Designing a minibinder against tubulin-specific chaperone A

A cysteine sat midway along the helical face chosen on tubulin-specific chaperone A from Trichonephila, with a histidine one turn before it and a glutamate about one turn after. Structures and binding outcomes here were all computer predictions, with nothing measured.

Target, possibly one domain of the protein: MNQLIMTSKSPRRTPTPPPLPPCEQLQLNKAELSKMVTFRKHKLACIQELQAMPDHHPEDPFYARAAAELQEIEETIQIAVSDMTLPPPL

Starting binder, 63 residues: DKELREELIKIFEEISKITFSNSELASIFEPIISYFFKRLKKLNSKQLRRIIKLFEKIIEEFN

The two are predicted to dock like this:
Amino acid sequence: MNQLIMTSKSPRRTPTPPPLPPCEQLQLNKAELSKMVTFRKHKLACIQELQAMPDHHPEDPFYARAAAELQEIEETIQIAVSDMTLPPPL
Amino acid sequence: DKELREELIKIFEEISKITFSNSELASIFEPIISYFFKRLKKLNSKQLRRIIKLFEKIIEEFN
């Protein structure tokens, strides 16, 4: 007899999500993911050529920034993969 | 090698046209292109050929 509180599920905070049509956005996300994977491949190859230069050293600020940019691409890919593999939200 | 360096400069110009119309591509590759461009005279022929092939593949994939 006591139906105590139904706390609703942990609600997503009310920041307005981007206005995205669900099916069309998923197709766009798949195409964008494929493009980002291709960007990653070519960016890594560019960084490998930086590493092959005779005056390369690991503490070069330009190399460090390029590696950080590759890491950002990696993280963007992981987020995009996560978004596509989430359980159906609705 | 001067001829290879001139070929690479032409490839960078082609990429600049592609990246002008695609800001994501620009943000990813323009810093690397600028770095190689500044160091163009330090690249030997073997490195020049490898970099030329690399950016030719990028152009083909995104053109």

The binder's second and third helices covered the target from around Thr38 to the loop holding Met53, and reached the target's Phe62 beyond it. Each step was compared with the working design, the best one up to then, and every swap was in the binder.

1. Aspartate in place of Glu61 ranked better and was kept. On the third helix, the glutamate had rested against target Thr38 and hydrogen bonded to His42. Aspartate did both and added a salt bridge to target Lys41, so the shorter acid probably placed its charge better. Elsewhere, binder Glu24 paired with target Lys35, while binder Ile32 left target Phe62.

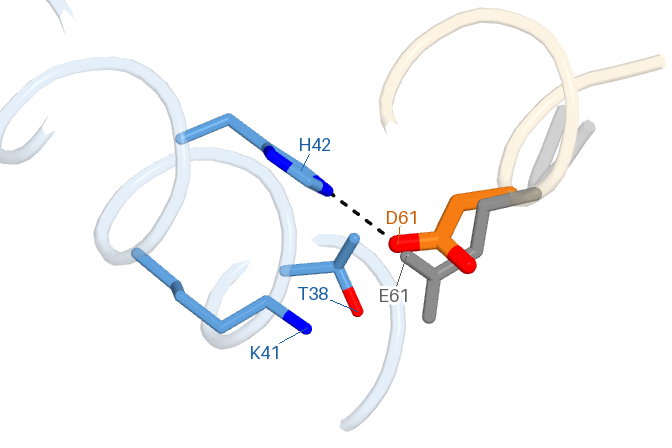
Aspartate in place of Glu61 near Thr38, Lys41 and His42, with the old side chain gray, the new one orange and target residues blue. Here and below, any dashes link polar atoms that lie close in one sampled model; the text follows the consensus of the predictions, so the two can differ.

2. Glutamate in place of Leu54 ranked far worse. This third-helix leucine had covered target Ala45 and Cys46, and the variant could not be placed reliably. Burying a charge against those small, largely nonpolar residues, close to the target's acidic Glu49, was the likely cost.

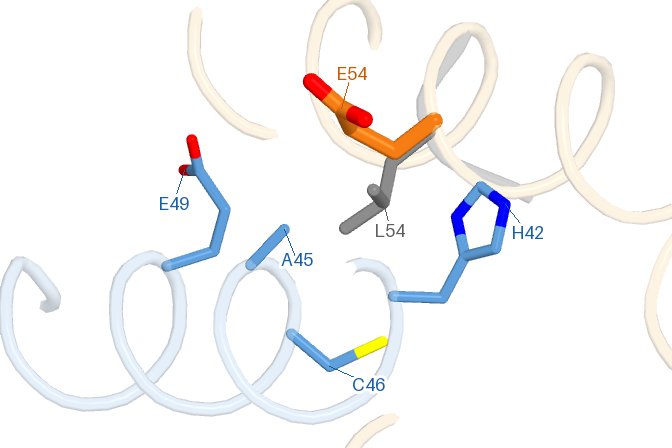
Glutamate in place of Leu54, overlaid on the earlier pose, with target His42, Ala45, Cys46 and Glu49.

3. Tyrosine in place of Phe29 was computed to be unfavorable. The ring had reached from the second helix to target His42 and Lys43. The variant's position was uncertain, but the only addition was a hydroxyl, which may have lacked room or a hydrogen-bond partner.

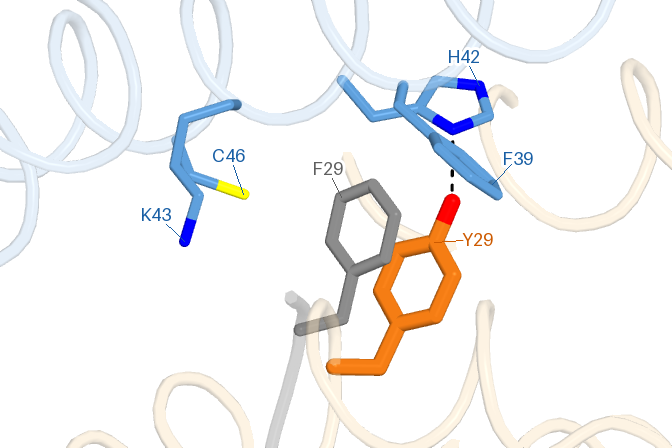
Tyrosine in place of Phe29, with target Phe39, His42, Lys43 and Cys46.

4. Asparagine in place of Arg50 ranked about the same and was not adopted. The third-helix arginine had formed a salt bridge with target Glu49. Asparagine stayed against that glutamate and hydrogen bonded to it, although binder Phe36 lost touch with it. A neutral donor apparently served as well as a positive charge.

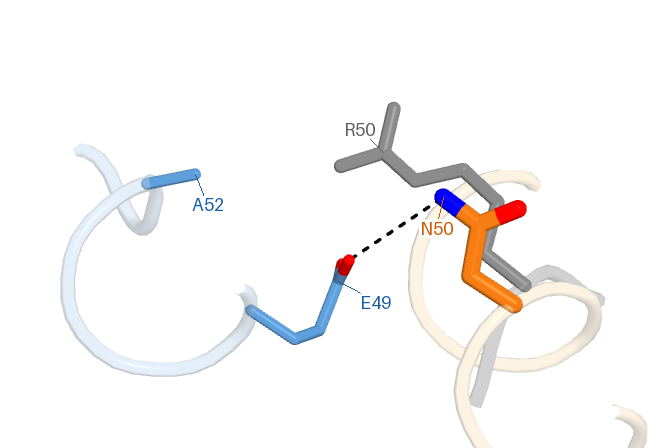
Asparagine in place of Arg50, beside target Glu49 and Ala52.

5. With glutamate in place of the binder's Phe62, the design ranked far worse. That ring, near the end of the third helix, had lain against target Thr38 and Phe39. No dependable arrangement emerged afterward. A carboxylate was presumably a poor substitute for a broad, flat surface beside an aromatic neighbor.

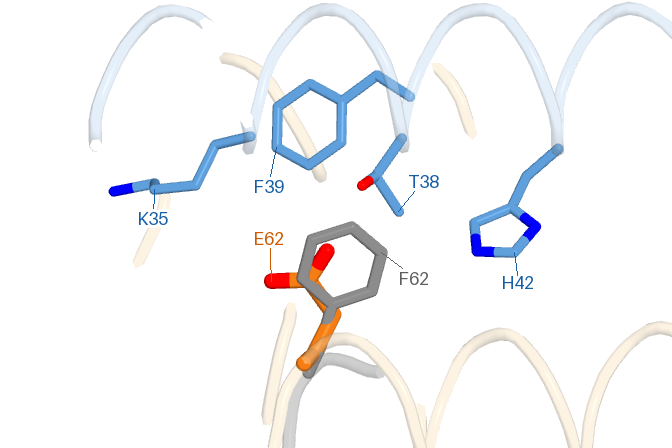
Glutamate in place of binder Phe62, with target Lys35, Thr38, Phe39 and His42.

6. Glutamine in place of Phe29, together with leucine in place of Gln47, ranked worse. Phe29 had met target His42 and Lys43, whereas Gln47, on the third helix, only grazed target Ala52, Met53 and Pro54. The new complex was poorly defined. Losing the ring seemed the likelier cause, but the two swaps were not separated.

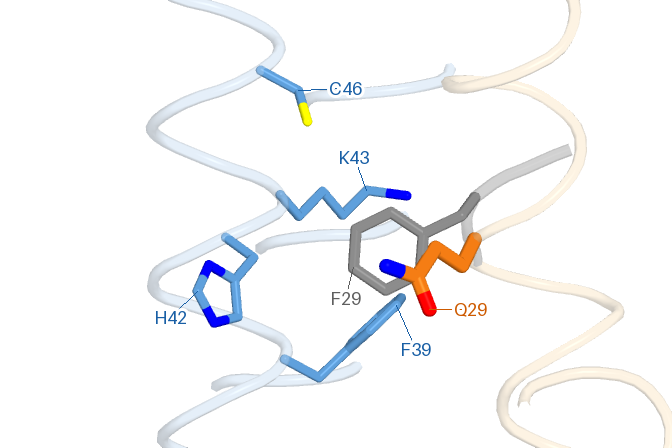
Glutamine in place of Phe29, facing target Phe39, His42, Lys43 and Cys46.

7. Aspartate in place of Arg50 was computed to be unfavorable, and the model could not settle on a placement. The arginine's partner had been target Glu49, so the swap would have set acid against acid. Since the similarly sized asparagine was tolerated, repulsion was a better explanation than lost length.

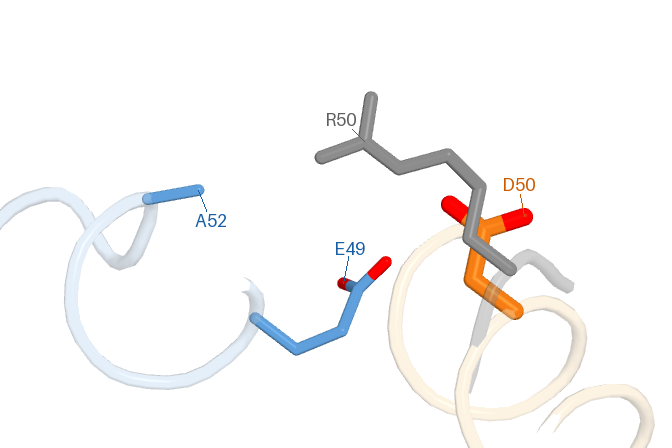
Aspartate in place of Arg50, near target Glu49 and Ala52.

8. Glycine in place of Leu54 ranked worse, with no trustworthy model of the complex. Removing the side chain would have uncovered target Ala45 and Cys46, and glycine also tends to loosen helices. Alongside the glutamate result, this suggested that the position needed nonpolar bulk.

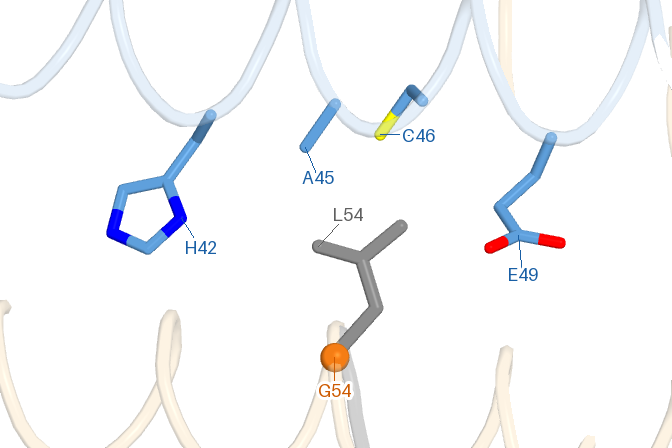
Glycine in place of Leu54, overlaid on the earlier pose, with target His42, Ala45, Cys46 and Glu49.

9. Glutamine in place of Ile28 and alanine in place of Ile32 together ranked better, and both were carried forward. These second-helix isoleucines had each leaned on target Lys43, and neither replacement did. Gln28 retained the contact with target Phe39 and a backbone hydrogen bond to Lys43, while Ala32 stayed against target Cys46. Binder Leu25 and Phe55 also lost contact, with Phe39 and Cys46 respectively. Less crowding around the lysine might have helped, but neither swap could be credited alone.

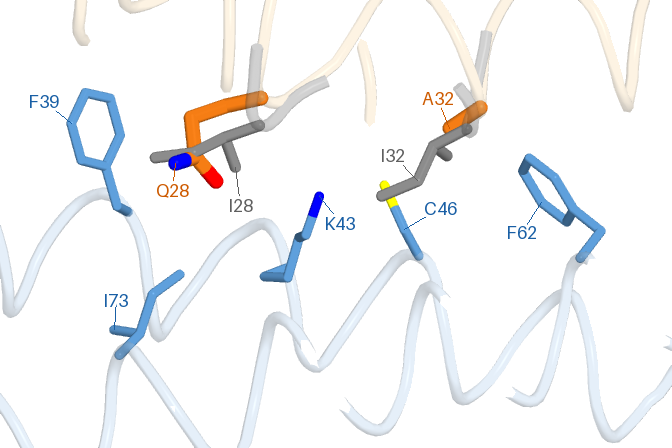
Glutamine in place of Ile28 and alanine in place of Ile32, with target Phe39, Lys43, Cys46, Phe62 and Ile73.

10. Tyrosine in place of Asp61 was computed to be strongly unfavorable. The aspartate had touched target Thr38, paired with Lys41 and hydrogen bonded to His42. The variant could not be positioned with confidence. A bulky neutral ring could make no salt bridge and was probably too large for this polar spot.

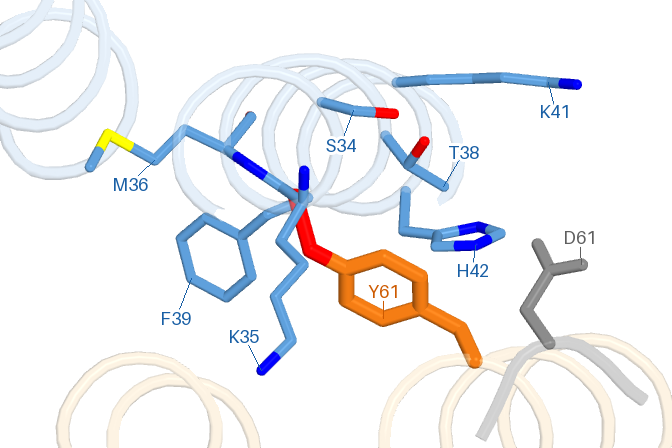
Tyrosine in place of Asp61, with nearby target residues including Thr38, Phe39, Lys41 and His42.

11. Aspartate in place of Lys57 ranked better and joined the working design. Both residues, on the third helix, only brushed target His42, so direct contacts did not explain the gain. Reversing the charge may have suited the basic stretch from target Arg40 to Lys43.

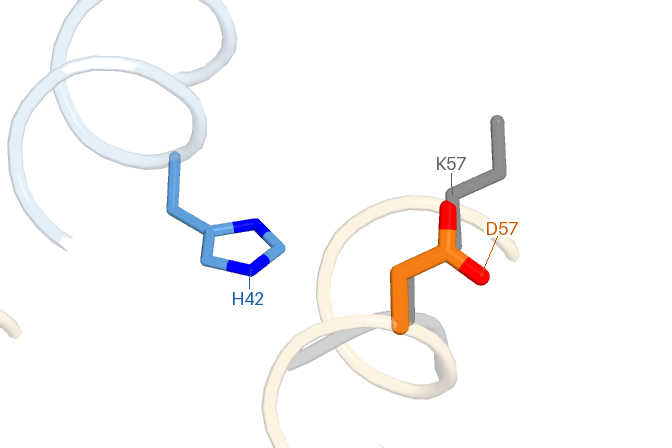
Aspartate in place of Lys57, near target His42.

12. For isoleucine in place of Phe29, the ranking was worse. By then the ring lay among target Phe39, His42 and Cys46, whereas isoleucine made no consistent contact. Being hydrophobic was evidently not enough. Taken with tyrosine and glutamine, this pointed to a preference for a flat, wholly nonpolar ring.

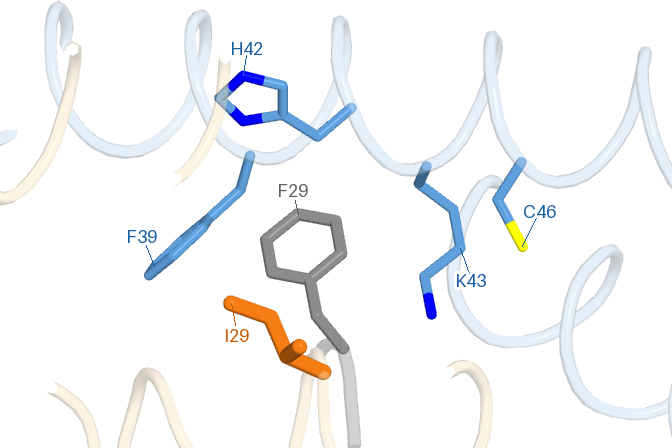
Isoleucine in place of Phe29, with target Phe39, His42, Lys43 and Cys46.

13. Phenylalanine in place of Leu54 was computed to be favorable and was retained. It covered target Ala45 and Cys46 as leucine had, and extended to Glu49. Binder Tyr35 gained a hydrogen bond to target Asp60, binder Phe36 reached target Met53, and Phe29 traded Cys46 for Lys43. Binder Gln47 lost a hydrogen bond to the backbone of target Ala52. The larger ring plausibly filled the space over the small residues better, consistent with the glycine and glutamate results.

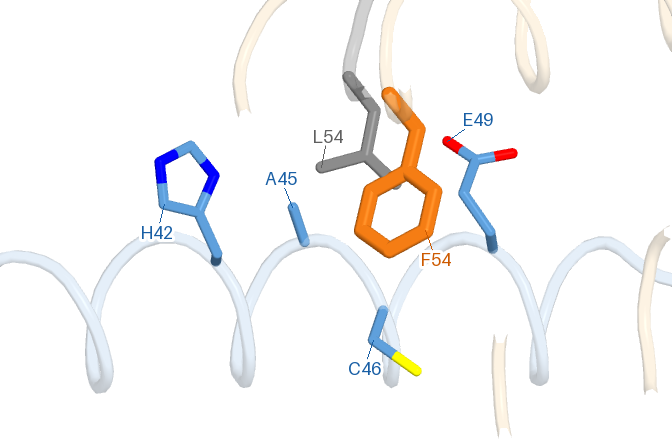
Phenylalanine in place of Leu54, with target His42, Ala45, Cys46 and Glu49.

14. Methionine in place of Leu43 ranked better and entered the working design. From the loop between the second and third helices, leucine had touched target Met53 and Pro54, while methionine touched only Met53. Binder Leu25 returned to target Phe39, and binder Gln28 and Phe29 let go of target Lys43. The flexible side chain perhaps fitted Met53 more comfortably, though the contacts gave no clear reason.

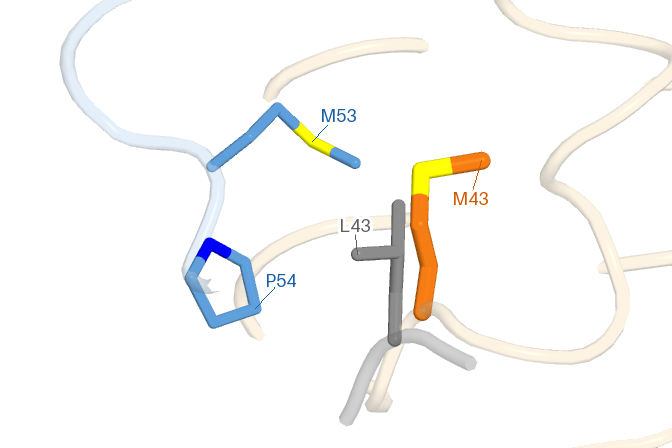
Methionine in place of Leu43, beside target Met53 and Pro54.

15. Leucine in place of the binder's Phe62 ranked far worse. Unlike the ring, it kept no lasting hold on target Thr38 or Phe39. Binder Glu24 also came away from Phe39, though Asp61 settled against target His42. With both an acid and an aliphatic residue faring badly, the ring's size and shape seemed to matter.

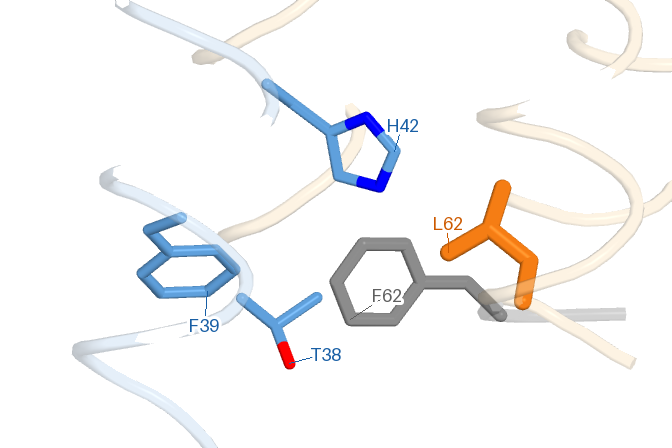
Leucine in place of binder Phe62, with target Thr38, Phe39 and His42.

16. Glutamine in place of Glu30 left the ranking essentially unchanged and was not kept. Neither side chain at this second-helix position engaged the target consistently, which probably explained why removing the charge mattered so little.

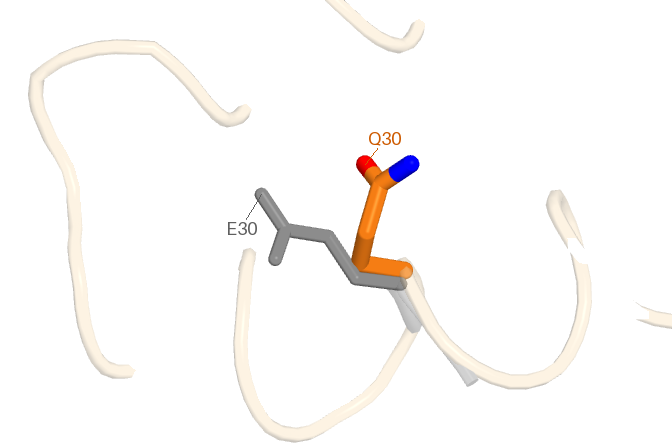
Glutamine in place of Glu30, with no target residue close enough to draw.

The best design overall came from step 14 and carried Gln28, Ala32, Met43, Phe54, Asp57 and Asp61. It ranked far better than the start in predicted binding, with a confidently modelled interface.

Final binder: DKELREELIKIFEEISKITFSNSELASQFEPAISYFFKRLKKMNSKQLRRIIKFFEDIIEDFN

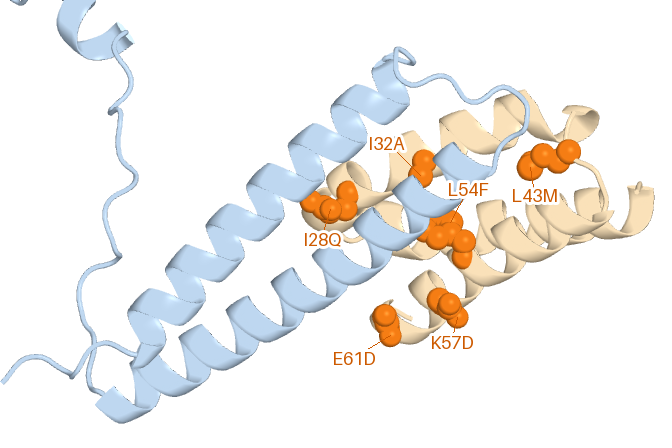
The final complex, with the target pale blue, the binder pale orange and side chains that differ from the start as orange spheres.

Against this target, the predictions favored phenylalanine at binder position 29 against target Phe39 and His42, at 54 over Ala45 and Cys46, and at 62 against Thr38 and Phe39. They favored a short acid at 61, facing target Lys41 and His42, and aspartate over lysine at 57. Opposite target Glu49, position 50 accepted arginine or a neutral hydrogen-bond donor. Methionine at 43 suited target Met53, and glutamine at 28 with alanine at 32 was favored as a pair. Binder Tyr35 and Phe36, never varied, covered target Leu50 and its surroundings.

The swaps to avoid, by the same predictions, were acids at binder positions 50, 54 or 62, glycine at 54, a bulky ring at 61, and even conservative replacements for the phenylalanines at 29 and 62.